# Eighteen steps on a minibinder against thioredoxin

The target was a thioredoxin from Actinomycetota: MITLTTENFEEQVLKSDQPVLVDFWAEWCGPCRMVAPVLEQIEAERGLTIGKLNTDENPEIMAKYGVMGIPTLILFENGEPVKRVVGAKPKRLLESDLGLV

The starting binder had 80 residues: SNRRFRVYVDLFRRARRALRRQGLNRMPGMIYAFLFQKFLEWLAERGIEDFEDVTDELVEEYARWARENPPELIREFLRQ

A model of the two together, with the target as the first chain:
Amino acid sequence: MITLTTENFEEQVLKSDQPVLVDFWAEWCGPCRMVAPVLEQIEAERGLTIGKLNTDENPEIMAKYGVMGIPTLILFENGEPVKRVVGAKPKRLLESDLGLV
Amino acid sequence: SNRRFRVYVDLFRRARRALRRQGLNRMPGMIYAFLFQKFLEWLAERGIEDFEDVTDELVEEYARWARENPPELIREFLRQ
């Protein structure tokens, strides 16, 4: 998974010609740790580009996309958010909500 | 575009610095993100829609206003 920051977000997400799933997280967020292995599995199975964005280090991006709670997953396509999932969920539900099945 | 993204990031950072100068510091990123969303609402109420039109004076005015009128969420956090 890619480590996303405010400095690389445009290049890695907004200018990407591939779908990019962004995981908004923070160190204090226990449920965020439960999502990580699910995302690793999705990345391995589907070849989906996945990035992690620390909200305490990059609140600018959190604010820009209206992220009000974590974990939050946003799927970007052609530089635009197209799917959003709030909260930790089992893999099957995440994939369904993200339109991957 | 690239310019609009950089203008946004610049405005956010200017607002956060002003909030910190008013004593609203040592807060989680989501709190600064929340305060910035309130800043954008505050600007819209004053007819300001273009981020390039936001002066340092307006940013400082908001920061002083936010310190004097903290939302409930901010007041609870500040008690820590």

The site centred on the target's helical stretch from P59 to K64, with T6, E7, F9, E10 and L14 on one side and the loop residues W28, D56 and M68 nearby. The binder met it with its first two helices.

All structures and outcomes here were computed, and none was confirmed by experiment. Each step made two substitutions in the binder and was compared with the parent sequence, the best design up to that point.

## Step 1: R13K and F36Y

With R13K and F36Y, predicted affinity fell below that of the parent sequence. In helix 1, R13 had formed salt bridges with the target's E7 and E60, while the lysine kept only the one to E7 and still lay against E60. Position 36, in helix 2, grazed the target's A63 either way. The lost bridge may have mattered, but the pairing left that unproven.

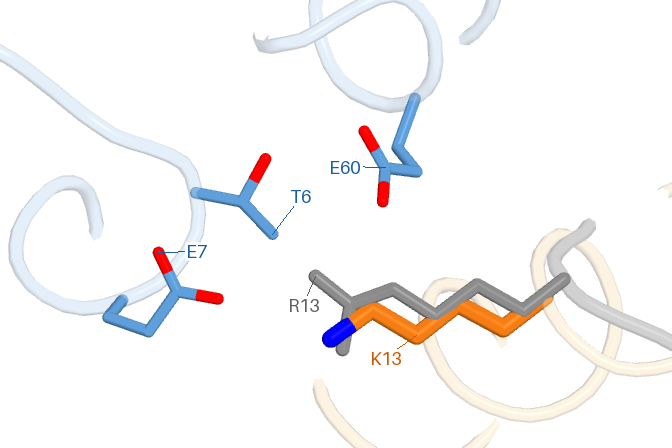
R13K near the target's T6, E7 and E60, with the old side chain gray, the new one orange and target residues blue. Here and below, any dashes link polar atoms that lie close in one sampled model; the description keeps to bonds found in a majority of the models.

## Step 2: F12E and A33Q

The binder carrying F12E and A33Q was predicted to underperform the parent sequence badly. F12 had rested on the target's P59, E60 and A63, and A33, in helix 2, on M62 and A63. The variant had no reliable placement. An acid beside E60 and a long polar side chain in alanine's space were both plausible causes.

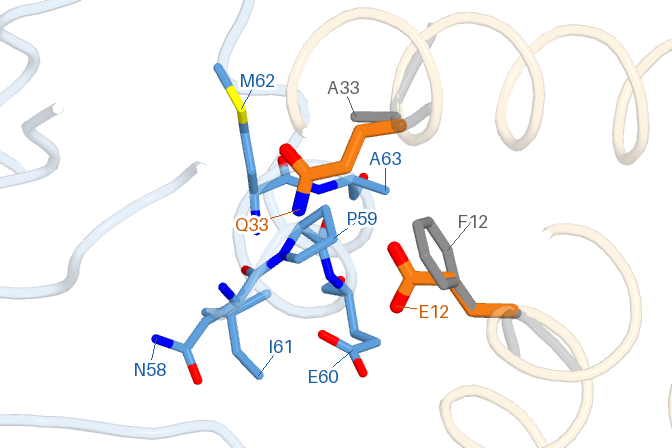
F12E and A33Q overlaid on the parent's pose, beside target residues N58 to A63.

## Step 3: R13D and F34Y

R13D with F34Y was a probable wash for binding. Aspartate gave up both salt bridges and put a negative charge near the target's E60. Position 34 still only brushed the target's M68, while the binder's Y8 gained packing against E60. Evidently the bridges were dispensable here, which weakened the simple explanation for step 1.

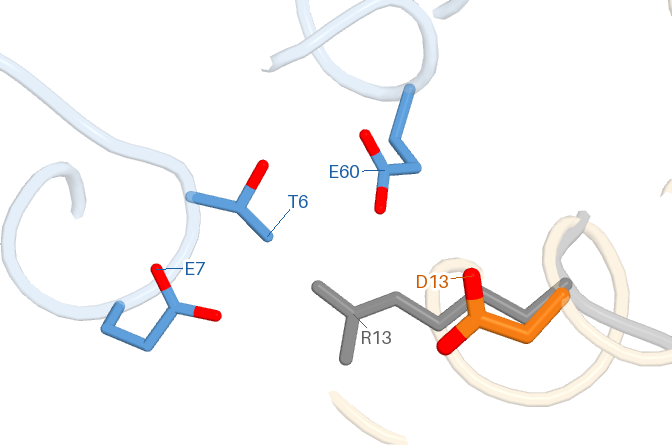
R13D near the target's T6, E7 and E60.

## Step 4: R16K and G29L

In the R16K and G29L variant, modelled recognition of the target was far poorer, and no dependable pose emerged. R16 had only skimmed the target's P59 and E60, whereas the backbone of G29, in helix 2, had hydrogen-bonded to D56. Glycine allows a very close approach, which leucine may have blocked.

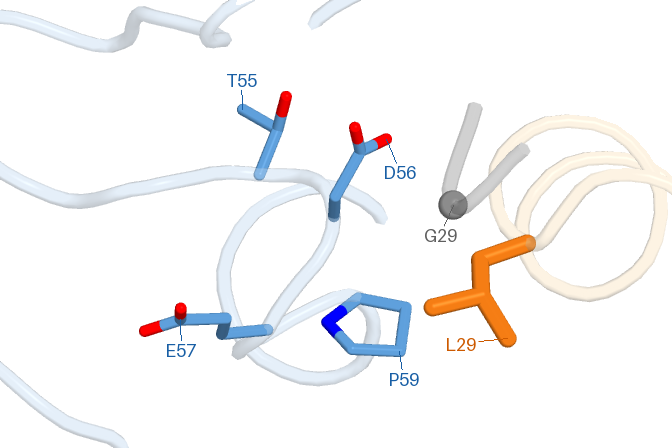
G29L beside the target's T55, D56, E57 and P59.

## Step 5: A33D and F36P

My short verdict on the prediction for A33D and F36P would be much worse. The complex could not be placed with confidence. Aspartate brought a charge to where alanine had met the target's M62 and A63. F36 had hardly touched the target, but proline could have disrupted helix 2.

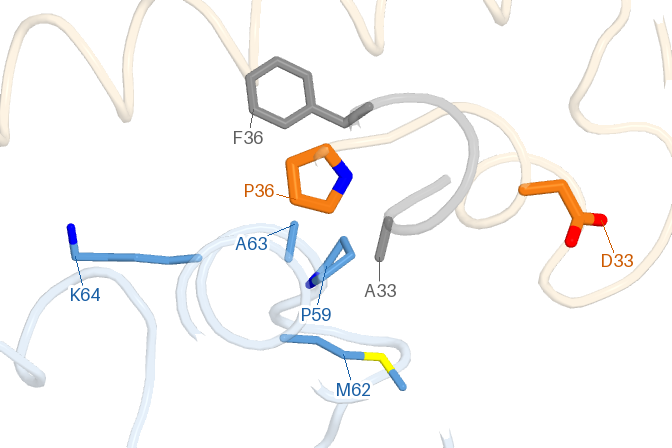
A33D and F36P overlaid on the parent's pose, with the target's P59, M62, A63 and K64.

## Step 6: F5A and Y8H

F5A and Y8H sharply decreased predicted affinity and left the pose uncertain. F5 had nestled among the target's F9, L14, I61 and K64, a largely greasy patch that alanine could hardly fill. Y8 had lain against A63 and K64 and hydrogen-bonded to the backbones of E60 and K64, possibly beyond histidine's reach.

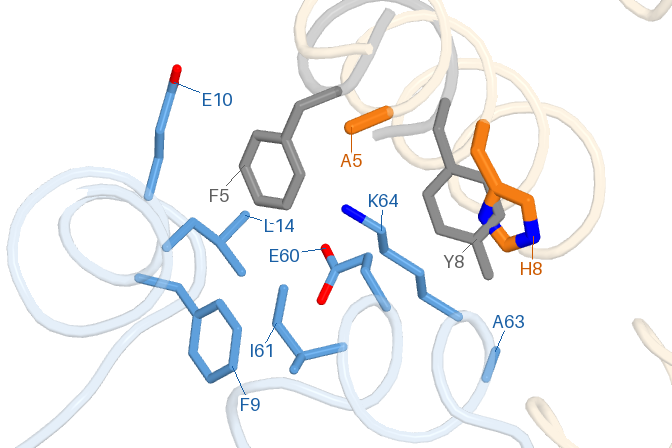
F5A and Y8H among the target's F9, L14, E60, I61, A63 and K64.

## Step 7: F5L and A33V

Carrying F5L and A33V, the binder was expected to fall far behind the parent sequence. Both positions stayed hydrophobic, yet no convincing pose appeared. Shape probably mattered too: leucine lacks the flat ring that had met the target's F9 and I61, and valine adds branched bulk against M62 and A63.

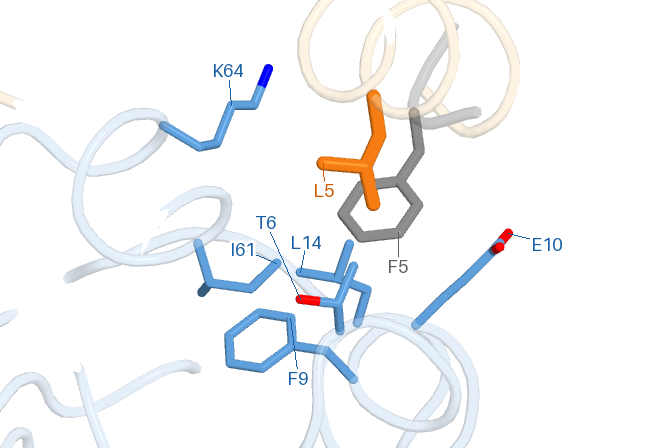
F5L facing the target's F9, L14, I61 and K64.

## Step 8: F12W and A33Q

F12W with A33Q was a severe predicted impairment, again without a trustworthy pose. Tryptophan offered a larger ring to the target's P59, E60 and A63. Because A33Q was also present in step 2, glutamine crowding M62 and A63 could have explained both results, leaving tryptophan's own effect unknown.

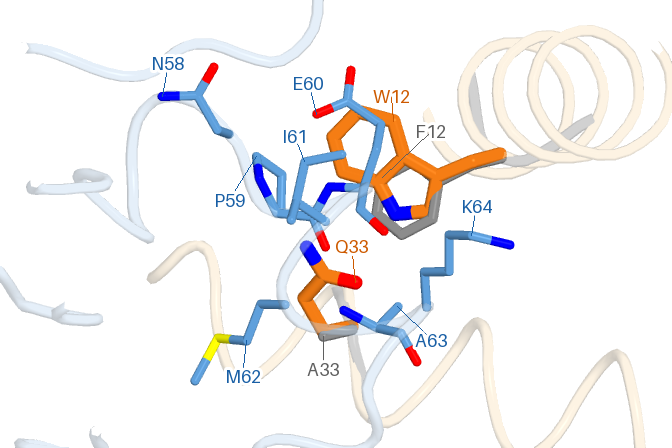
F12W and A33Q overlaid on the parent's pose, along target residues N58 to K64.

## Step 9: T55S and L58E

In the T55S and L58E variant, computed recognition of the target improved, and this became the parent sequence. The binder's position 55 sat in a loop and 58 in helix 3. Neither had lasting contact with the target before or after, so the contacts did not explain the gain.

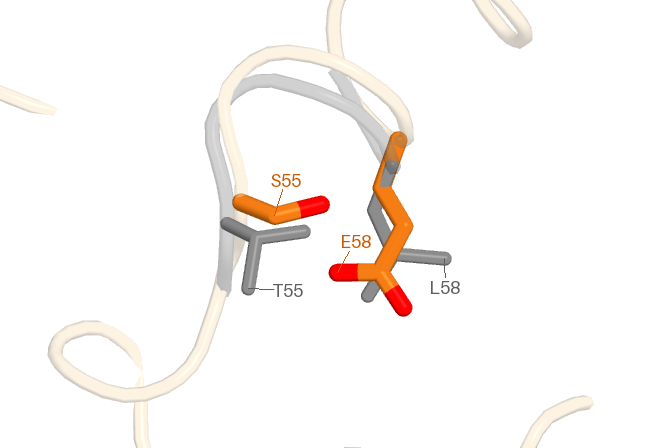
T55S and L58E, with no target residue close enough to draw.

## Step 10: F5Y and A33I

Summed up briefly, the forecast for F5Y and A33I was far worse. The pose became unreliable. Tyrosine added a hydroxyl where F5 had fitted among the target's F9, E10, L14, I61 and K64, and isoleucine needed more room against M62 and A63. Either could have spoiled a snug fit.

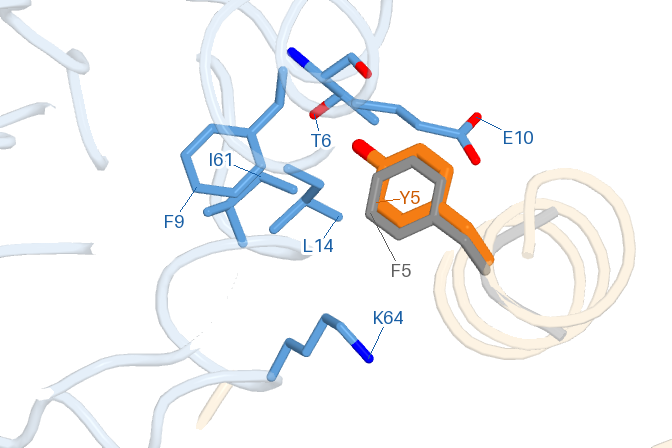
F5Y overlaid on the parent's pose, near the target's F9, E10, L14, I61 and K64.

## Step 11: R16Y and I74L

R16Y and I74L increased predicted affinity, and both were carried forward. R16's glancing contact with the target's P59 and E60 disappeared with tyrosine, and position 74, in helix 3, had no steady contact in either form. No new interaction accounted for the improvement, though R16 was evidently replaceable.

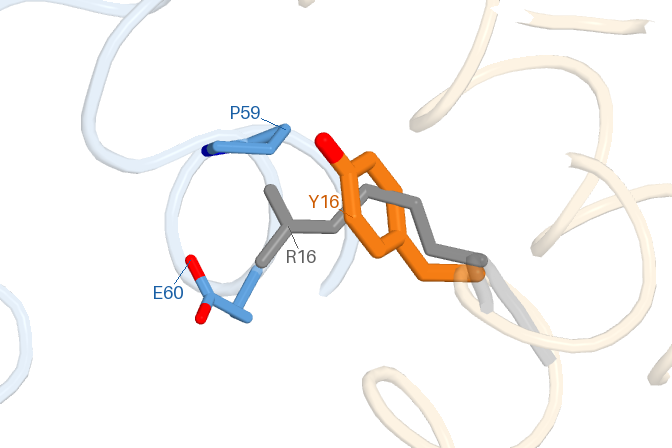
R16Y near the target's P59 and E60.

## Step 12: F5R and F36I

The binder with F5R and F36I was modelled to bind far less well than the parent sequence, with no credible pose. Arginine brought a positive charge to the greasy patch around the target's F9, L14 and I61, next to K64, probably a poor match. Isoleucine also replaced a ring that in this parent rested on A63.

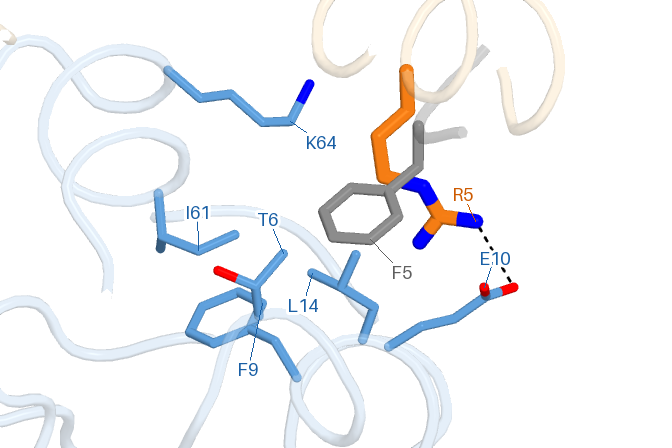
F5R facing the target's F9, E10, L14, I61 and K64.

## Step 13: G29S and Q37V

G29S with Q37V was a large predicted setback. G29's hydrogen bond to the target's D56 vanished, as did Q37's to the backbone of A63, a bond valine's side chain cannot make. The binder shifted, and its A33 left M62 and A63. Its R6 gained a salt bridge with the target's E10 and its F34 settled on A63 and K64, apparently without making up the loss.

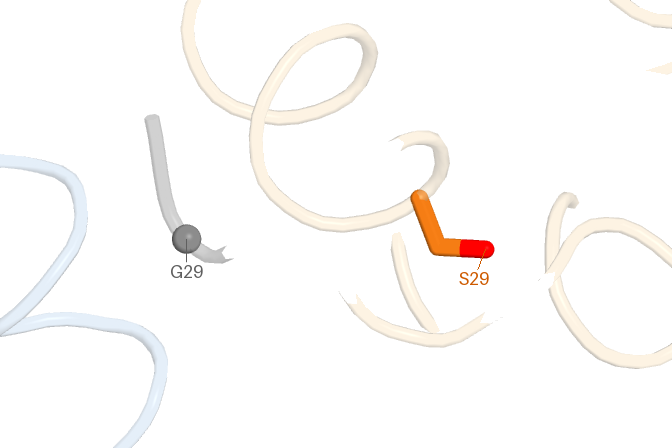
G29S, with the parent laid onto the variant's pose and no target residue close enough to draw.

## Step 14: S1T and F12N

In the S1T and F12N variant, predicted recognition was much poorer, and the placement was uncertain. S1 had merely grazed the target's E10. The likelier cause was asparagine, small and polar, replacing the ring that had covered P59, E60 and A63.

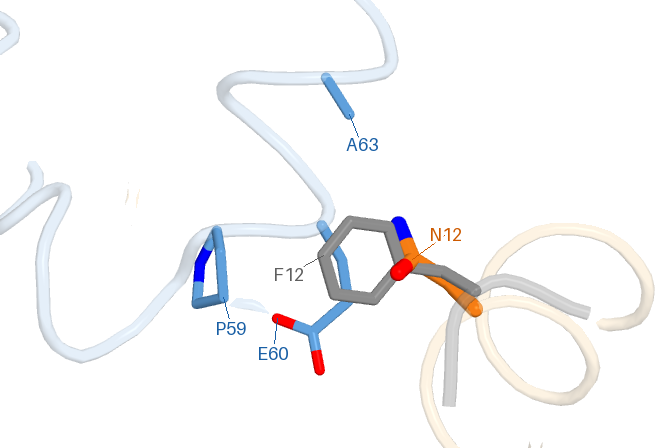
F12N beside the target's P59, E60 and A63.

## Step 15: F12L and M30Q

For F12L and M30Q, I would sum up the prediction as much worse. Leucine kept the target's E60 but lost P59 and A63. Glutamine, in helix 2, kept M62 and hydrogen-bonded to the backbone of M68, but lost methionine's contact with W28. Both changes suggested a loss of nonpolar packing.

Elsewhere, the binder's Y8 lost its hydrogen bond to the target's E60, and its Y32 met P59. Its R6 paired with the target's E10 but approached the like-charged K15.

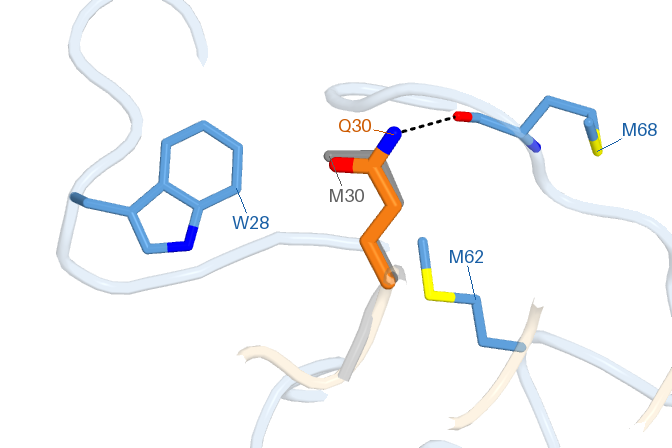
M30Q among the target's W28, M62 and M68.

## Step 16: V9A and Q37A

V9A and Q37A greatly decreased computed affinity. A9 scarcely reached the target's T6, where valine had packed, and A37 lost the hydrogen bond to the backbone of A63. The binder's F5 also slipped off the target's E10, although R13 gained a hydrogen bond to the backbone of E57. Both alanines were probably too short.

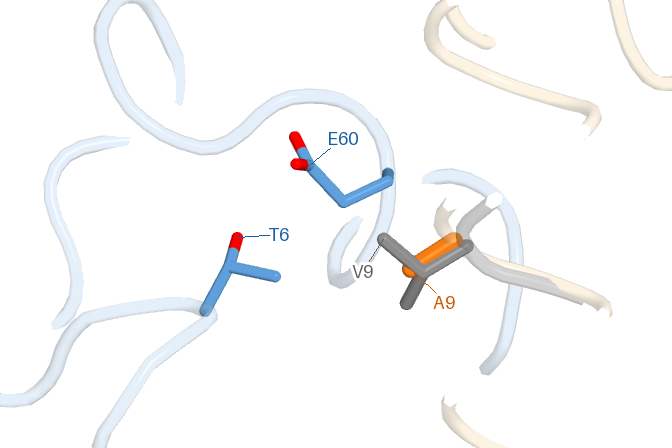
V9A near the target's T6 and E60.

## Step 17: A18L and A33V

The binder carrying A18L and A33V was predicted to trail the parent sequence by a wide margin. Position 18 had no steady target contact either way. V33 still touched the target's M62 and A63, and the binder's M30 gained M68, but the hydrogen bonds from G29 to D56 and from Q37 to A63 both disappeared. Valine may have propped helix 2 away, consistent with the poor showing of every variant with a larger residue at 33.

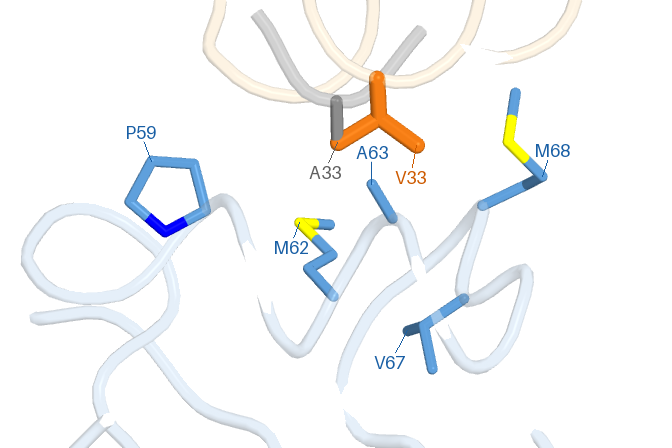
A33V against the target's P59, M62, A63, V67 and M68.

## Step 18: W65Y and P70A

W65Y with P70A was a probable improvement in binding, and both were kept. Neither helix 3 position made lasting contact with the target, but the binder's last residue, Q80, now rested on the target's M68. Removing a proline might have let the helix settle differently, though the two substitutions were never separated.

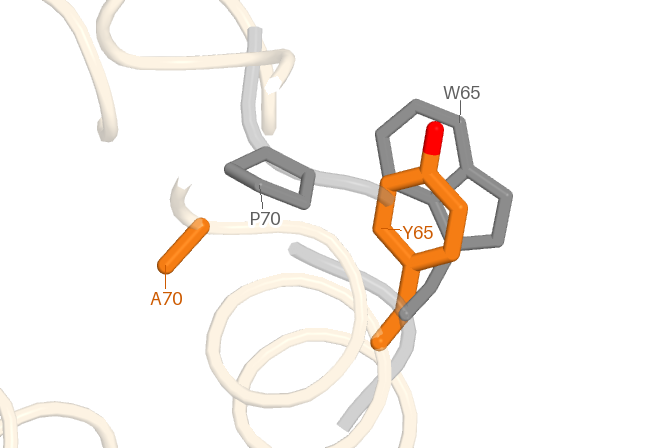
W65Y and P70A, with no target residue close enough to draw.

## The resulting design

The best design came from step 18: SNRRFRVYVDLFRRAYRALRRQGLNRMPGMIYAFLFQKFLEWLAERGIEDFEDVSDEEVEEYARYARENAPELLREFLRQ

It carried R16Y, T55S, L58E, W65Y, P70A and I74L. It was predicted to bind far better than the start, with a confidently modelled interface, although none of those six residues made steady contact with the target.

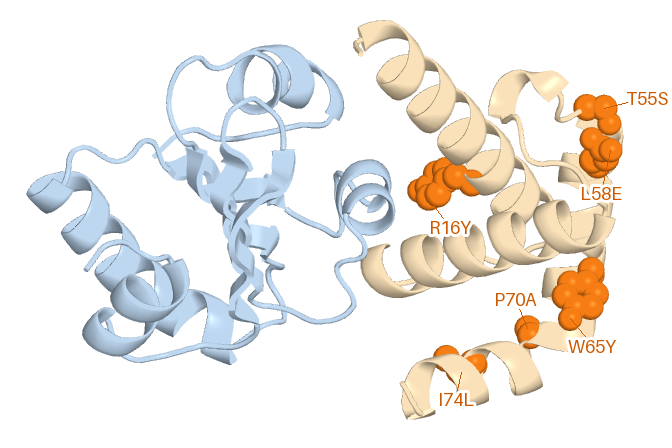
The final complex, with the target pale blue, the binder pale orange and the side chains that differ from the start as orange spheres.

## What this target wants

The predictions favored keeping the core contacts and varying the positions around them. Because substitutions always came in pairs, each single-position preference is an inference.

On the binder's helix 1, they favored phenylalanine at 5 for the target's F9, L14 and I61, and at 12 for P59, E60 and A63. Y8 supplied hydrogen bonds to the target's backbone, and V9 enough bulk to reach T6. R13 stayed, but its salt bridges looked optional.

On helix 2, they favored glycine at 29 beside the target's D56, methionine at 30 against W28 and M62, alanine at 33 against M62 and A63, and glutamine at 37 to reach the backbone of A63.

They argued against enlarging G29 or A33, shortening Q37, or replacing F5 or F12, even with another hydrophobic residue.